The starting design is a nanobody with no reliably predicted position on its target, a DNA-binding MerR transcriptional regulator from Gemmatimonadota. All structures and binding outcomes here come from computation, not measurement.

Target: MKRPQREFYSIGEVCELFDVKPHVLRYWETQFPALSPPKNRSGNRVYRARDLELIALIRHLVHDERYTLEGARKRIDELRQEGAASQEAARALERSFVRSLRAELEEILTLLE

Starting nanobody: EVQLVESGGGVVQPGGSLRLSCAASGFTISGSSLYWYRQAAGIERELIASIGDDGQPGFVDSVKGRFTISRDNSENTMYLQMNSLRAEDTGLYYCASYEDVGPSALDYKEYWGQGTLVTVSS

A model of the two together, with the target as the first chain:
């Protein structure tokens, strides 16, 4: 599967990809030190591809594995110490892209019927 | 060399206040997010507060409403104002900063201060 190679994503695009509300994402930024998206000259957050990997991992731990935010923070630290964090984040992101693409294709098929 | 130096810790009674400082050298804080952690005896270091480069604060629930955080980019210093202190706030308080060093957001280098001790006792 080809990975999207966009430089930056808006908060709206990120929220749509991960099915999370903007205020939740902003709260995660205060709770996870590594989640530090830059801002454009208008002061709006711009998410890098590397930020999406981390967001995907956080979402997976909290929503799929039922961690609290504190638990997810500790789990990510464990994965980093084991040398597995980047691989797990990439897997989580790939799952999110596949799910989002599948949802879009299913929607298109409905419109064509 | 990057250095973070905390100060302002001390002994205070419950309900009291302290103001901690984190002075940075070797880099400018103006483009960085900064963090406060604390470590009680026998417990892992925990994140308690953050401040973004735009001044947006973040707090964990246990300190929300009692602590405030600020930064002074001209003094290259971050501050933690701690009010309504409780015994469970006792611990060693560290400031931290992070530097991206690779292609993943999980590839980062951590910078830590030596910590400043806060003791809340009656």
């Amino acid at each position: 599967m080809k990975r999207p190679q966009r430089e930056f994503y808006s908060i709206g695009e990120v929220c749509e990809l991960f099915d999370v509300k903007p205020h939740v994402l902003r709260y995660w930024e205060t709770q996870f030190p590594a989640l530090s998206p830059p801002k454009n000259r208008s002061g709006n957050r711009v998410y890098r591809a590397r930020d999406l990997e981390l967001i995907a991992l956080i979402r997976h731990l909290v929503h799929d594995e039922r961690y609290t935010l504190e638990g997810a923070r500790k789990r990510i630290d464990e994965l980093r110490q084991e040398g597995a964090a980047s691989q797990e984040a990439a897997r989580a992101l790939e799952r999110s892209f596949v799910r989002s693409l599948r949802a879009e294709l299913e929607e298109i098929l409905t419109l064509l019927e | 060399e990057v250095q973070l130096v905390e100060s302002g810790g001390g002994v205070v009674q419950p309900g009291g206040s302290l103001r901690l400082s984190c002075a940075a050298s070797g880099f400018t804080i103006s483009g960085s997010s900064l963090y406060w952690y604390r470590q009680a005896a026998g417990i892992e270091r925990e994140l308690i507060a953050s401040i973004g480069d735009d001044g947006q604060p973040g707090f964990v629930d246990s300190v929300k409403g009692r602590f405030t955080i600020s930064r002074d980019n001209s003094e290259n210093t971050m501050y933690l104002q701690m009010n309504s202190l409780r015994a469970e706030d006792t611990g060693l308080y560290y400031c931290a900063s992070y530097e991206d060093v690779g292609p993943s957001a999980l590839d980062y280098k951590e910078y830590w201060g030596q910590g400043t001790l806060v003791t809340v006792s009656s």

Residues are numbered sequentially along each chain, not by an antibody scheme.

## Round 1: Y108Q

Problem: Tyr108 lies in CDR3, with no dependable contacts to inspect. What does Y108Q do?

Solution: The mutation is predicted to be beneficial, giving a new working design. Gln108 rests against the target's Ala34, and its backbone hydrogen-bonds to target Arg80. A slimmer, flexible side chain may fit more easily at this stage.

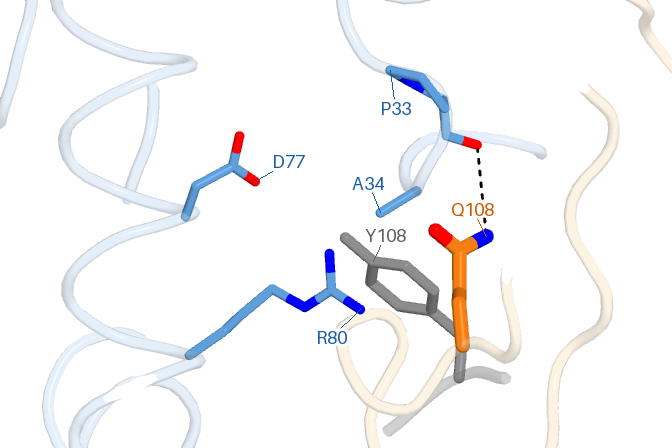
Y108Q near target Pro33, Ala34 and Arg80, with the old side chain gray, the new one orange and target residues blue. Here and below, any dashes link polar atoms that lie close in one sampled model; the description keeps to bonds found in a majority of the models.

## Round 2: Y35D

Problem: Tyr35 of CDR1 lies against the target's Pro33. How does Y35D fare?

Solution: It is predicted to be strongly deleterious, and Tyr35 stays. The variant has no clear binding position, probably because a short, charged group cannot replace an aromatic ring against proline.

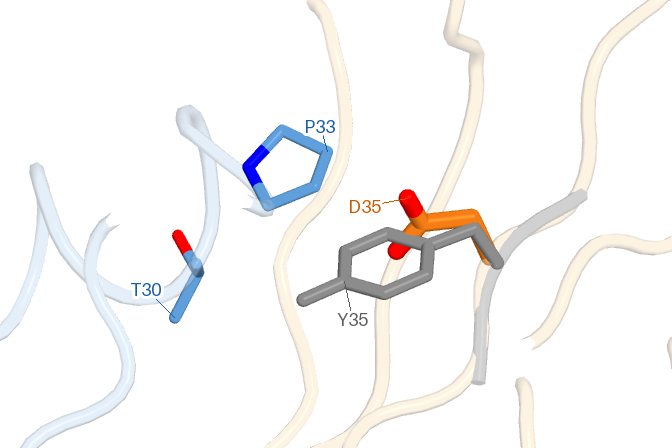
Y35D overlaid on the earlier pose, beside target Thr30 and Pro33.

## Round 3: Q108F

Problem: The nanobody's Gln108 contacts target Ala34 and Arg80. What follows from Q108F?

Solution: A strongly deleterious effect is predicted, so glutamine remains. As with tyrosine here, no dependable pose emerges, suggesting that this version of the interface accommodates a ring poorly.

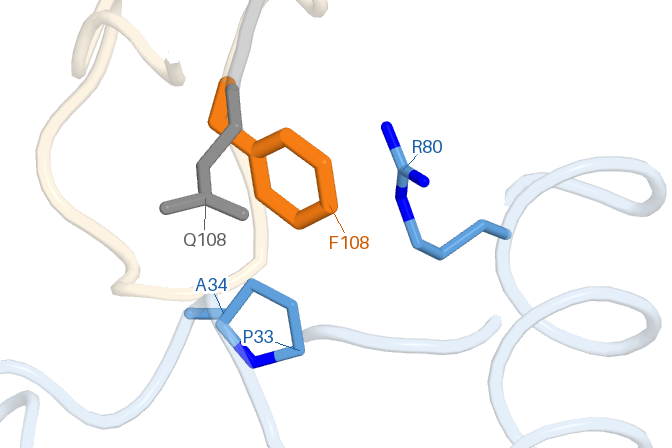
Q108F beside target Pro33, Ala34 and Arg80.

## Round 4: L106F

Problem: Leu106 in CDR3 touches target Leu54, Arg80 and Ala85, and its backbone hydrogen-bonds to that arginine. What does L106F change?

Solution: Predicted to be strongly beneficial, it joins the working design. Phe106 keeps those contacts and adds target Ile76, Ser86 and Ala89. Filling this largely nonpolar pocket apparently outweighs two losses: nanobody Asp54's packing against target Lys39, and nanobody Gln108's bond to Arg80.

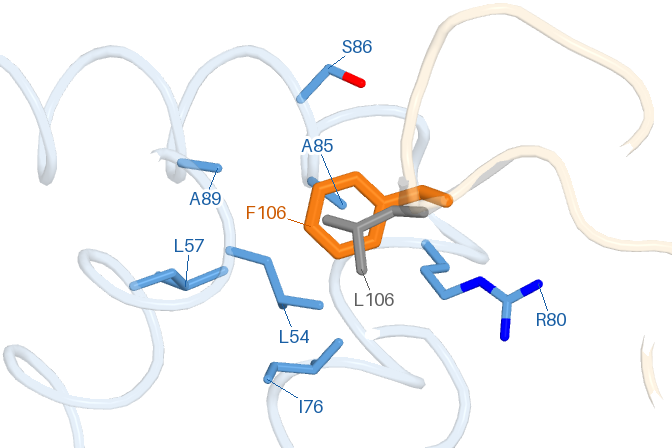
L106F among target Leu54, Ile76, Arg80, Ala85, Ser86 and Ala89.

## Round 5: E110L

Problem: Glu110 of CDR3 forms a salt bridge with target Arg80. What happens with E110L?

Solution: The change is predicted to be deleterious and is dropped. Leucine finds no lasting contact, and a new bridge from nanobody Asp100 to target Arg48 seems insufficient to replace the lost charge pair.

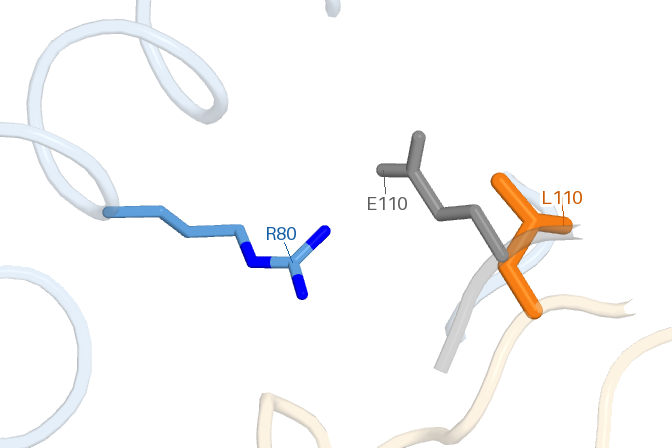
E110L beside target Arg80.

## Round 6: G52L

Problem: Gly52 in CDR2 makes no consistent target contact. Does G52L matter?

Solution: It is predicted to be beneficial and is carried forward. Leu52 nestles against target Glu29 and Thr30, perhaps steadying the loop. Its neighbours rearrange: Asp53 gains a salt bridge to target Arg45, and Asp54 switches a bridge from target Lys39 to Arg26. Nanobody Gln56 leaves target Thr30 and Arg45 to lie against Arg26.

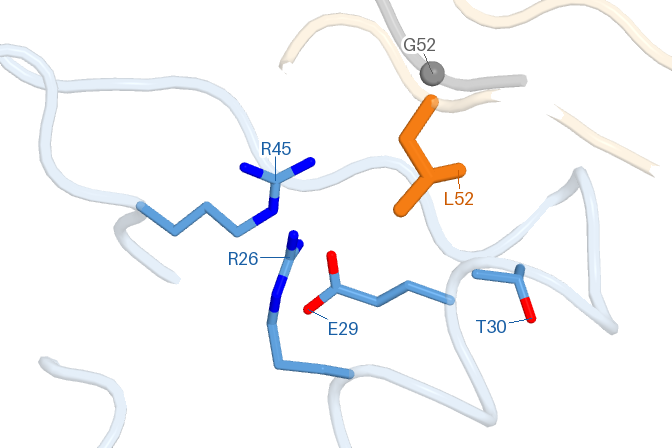
G52L with target Arg26, Glu29, Thr30 and Arg45.

## Round 7: F106Q

Problem: The nanobody's Phe106 occupies the pocket around target Leu54 and Ile76. How does F106Q compare?

Solution: The prediction is strongly deleterious, and phenylalanine stays. The nanobody no longer docks convincingly, likely because a polar amide suits the hydrophobic pocket less than leucine or phenylalanine does.

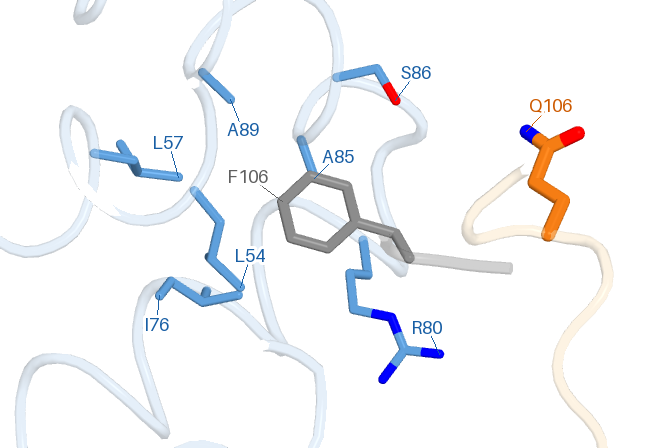
F106Q overlaid on the earlier pose, among target Leu54, Ile76, Arg80 and Ala89.

## Round 8: G58E

Problem: Gly58 of CDR2 only grazes target Thr30 and Gln31. What is the effect of G58E?

Solution: This mutation is predicted to be strongly deleterious and is set aside. Glu58 meets target Tyr27 and Thr30, but nanobody Phe59 loses its backbone hydrogen bond to that tyrosine, and nanobody Gln56 its packing against target Arg26. The added side chain may crowd a close approach.

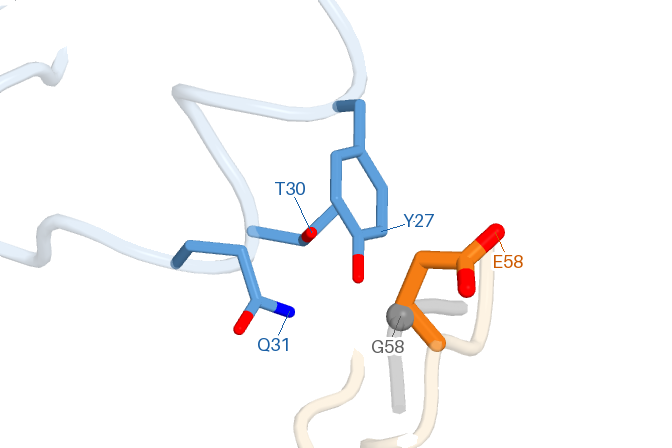
G58E near target Tyr27, Thr30 and Gln31.

## Round 9: D100L

Problem: Asp100 in CDR3 makes a salt bridge with target Arg50. What does D100L bring?

Solution: It is predicted to be deleterious, so aspartate remains. Leu100 still touches Arg50, but presumably cannot make up for the missing charge. Elsewhere in the nanobody, Pro103 gains a backbone bond to Arg50 and Phe106 reaches target Ala34, while Phe59 loses its bond to target Tyr27.

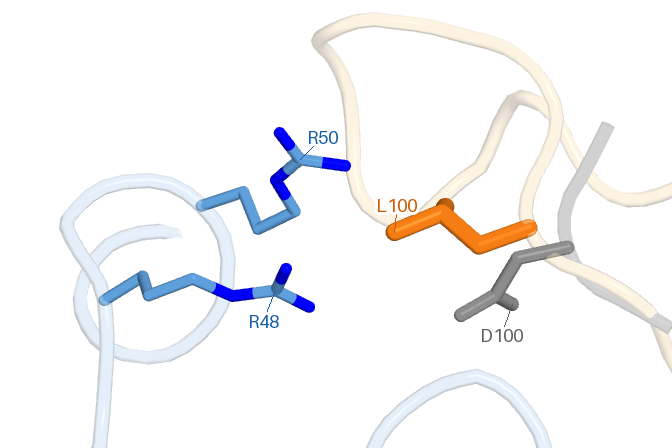
D100L beside target Arg48 and Arg50.

## Round 10: D54K

Problem: Asp54 of CDR2 pairs with target Arg26 and Arg45. How does D54K turn out?

Solution: The reversal is predicted to be deleterious and is not kept. Lys54 leans on target Lys39, while its neighbours Asp53 and Gln56 lose their Arg45 bridge and Arg26 packing, respectively. Repulsion from this basic patch is the likely cause.

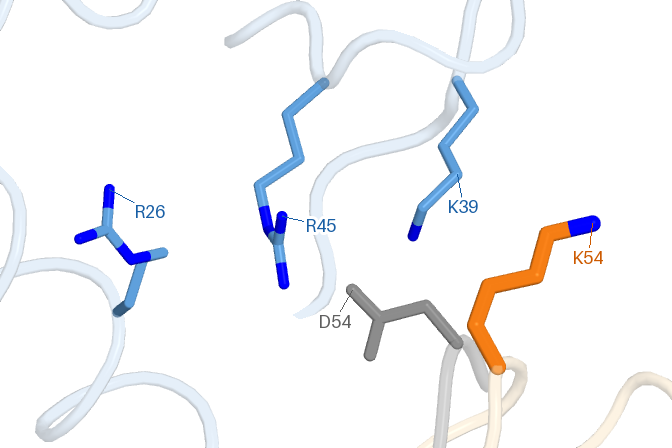
D54K among target Arg26, Lys39 and Arg45.

## Round 11: L52V

Problem: The nanobody's Leu52 covers target Glu29 and Thr30. What about L52V?

Solution: Valine is predicted to be deleterious, and leucine stays. Val52 reaches only Thr30, and the salt bridges that arrived with leucine disappear. Length appears to matter for positioning CDR2.

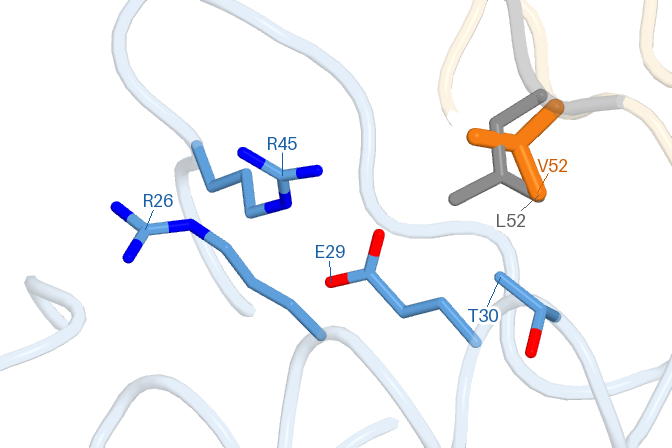
L52V with target Arg26, Glu29, Thr30 and Arg45.

## Round 12: Q108F

Problem: With Phe106 and Leu52 in the working design, its Gln108 touches target Ala34 and hydrogen-bonds to the backbone of target Pro33. What does Q108F do now?

Solution: This time it is predicted to be neutral, and glutamine is retained. Phe108 lies against target Ala34 and Arg80, while nanobody Gly102 loses its bond to target Arg50. Better anchoring elsewhere may now let the interface tolerate a ring.

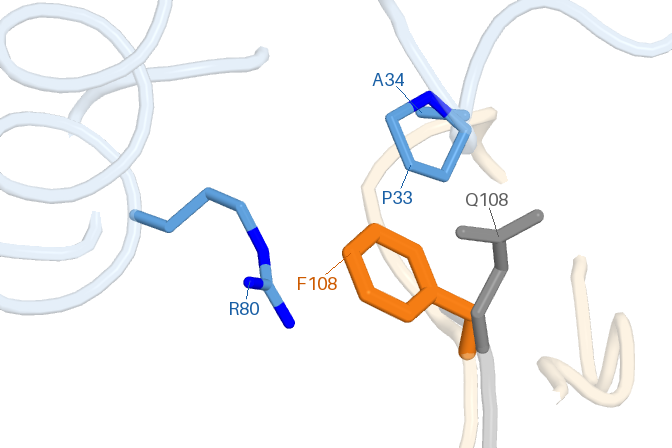
Q108F near target Pro33, Ala34 and Arg80.

## Round 13: Q56E

Problem: Gln56 in CDR2 lies against target Arg26 and hydrogen-bonds to it. Does Q56E make a difference?

Solution: A neutral result is predicted, leaving the working design unchanged. Despite its charge, Glu56 merely brushes target Arg26 and Thr30. A new contact between nanobody Lys64 and target Tyr27 may compensate.

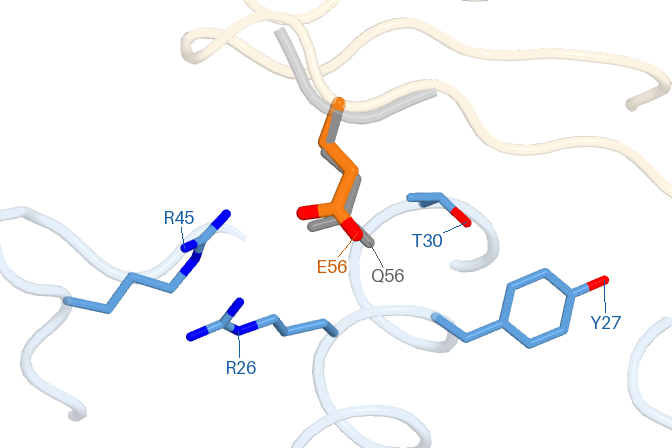
Q56E near target Arg26, Tyr27 and Thr30.

## Round 14: G102I

Problem: The backbone of CDR3's Gly102 hydrogen-bonds to target Arg50. What comes of G102I?

Solution: It is predicted to be deleterious, so glycine stays. Ile102 loses the bond and hardly reaches Arg50, and nanobody Phe59 shifts its backbone bond from target Tyr27 to Gln31. The loop may need glycine's flexibility.

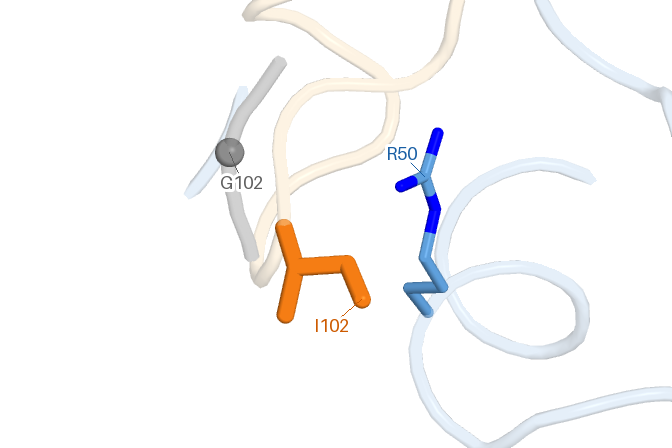
G102I beside target Arg50.

## Round 15: A105Y

Problem: Ala105 of CDR3 touches target Leu54. How does A105Y perform?

Solution: Tyrosine is predicted to be deleterious and is dropped. It keeps Leu54, adds target Ala89 and hydrogen-bonds to target Ala85's backbone, but seems to displace its own neighbours. Ser104 loses its bond to target Ser86, and Phe106 loses contact with target Leu54 and Ser86.

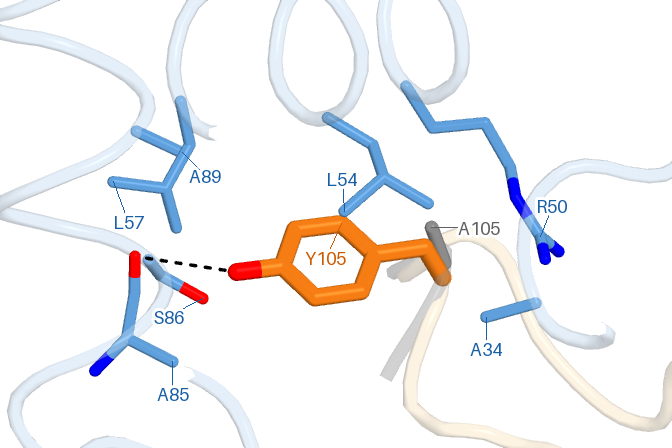
A105Y among target Leu54, Ala85, Ser86 and Ala89.

## Round 16: Q56F

Problem: The nanobody's Gln56 still touches and hydrogen-bonds to target Arg26. What does Q56F do?

Solution: The swap is predicted to be neutral, and glutamine remains. Phe56 trades the bond for packing across target Arg26 and Thr30, and nanobody Lys64 again meets target Tyr27. This position appears tolerant of varied chemistry.

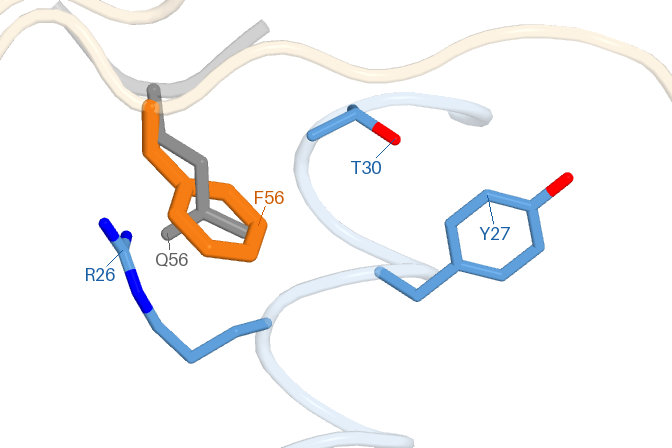
Q56F near target Arg26, Tyr27 and Thr30.

## What the predictions favor

The best design carries G52L/L106F/Y108Q. It has a confidently modelled interface and is predicted to bind far better than the start.

Final nanobody: EVQLVESGGGVVQPGGSLRLSCAASGFTISGSSLYWYRQAAGIERELIASILDDGQPGFVDSVKGRFTISRDNSENTMYLQMNSLRAEDTGLYYCASYEDVGPSAFDQKEYWGQGTLVTVSS

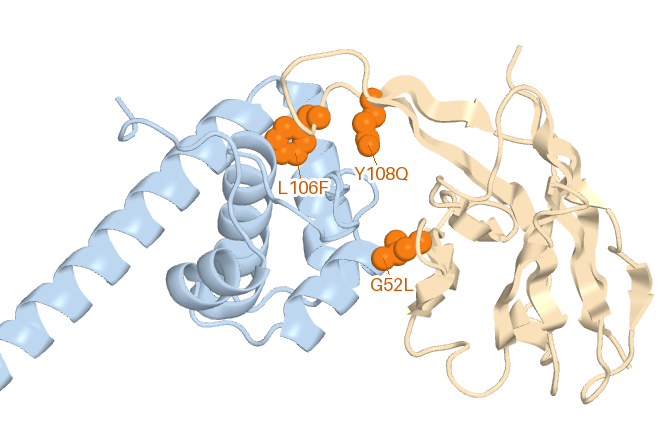
The final complex, with the target pale blue, the nanobody pale orange and the G52L/L106F/Y108Q side chains as orange spheres.

The predictions favor two aromatic anchors on the nanobody: Phe106 in the pocket around target Leu54 and Ile76, and Tyr35 against target Pro33. Leucine at 52 supplies the reach to cover target Glu29 and Thr30.

Around these, the target's arginines favor acidic partners. Nanobody Asp53 and Asp54 face the basic patch of Arg26, Lys39 and Arg45, and Asp100 faces target Arg50. Glutamate is also preferred to leucine at 110, although its salt bridge is not seen in the final complex. Glutamine is the safest residue tried at 108, while 56 is permissive.

The predictions argue against swapping the anchors for smaller polar residues, removing or reversing the acidic charges, and adding bulk at nanobody Gly58, Gly102 or Ala105, where larger side chains cost existing contacts.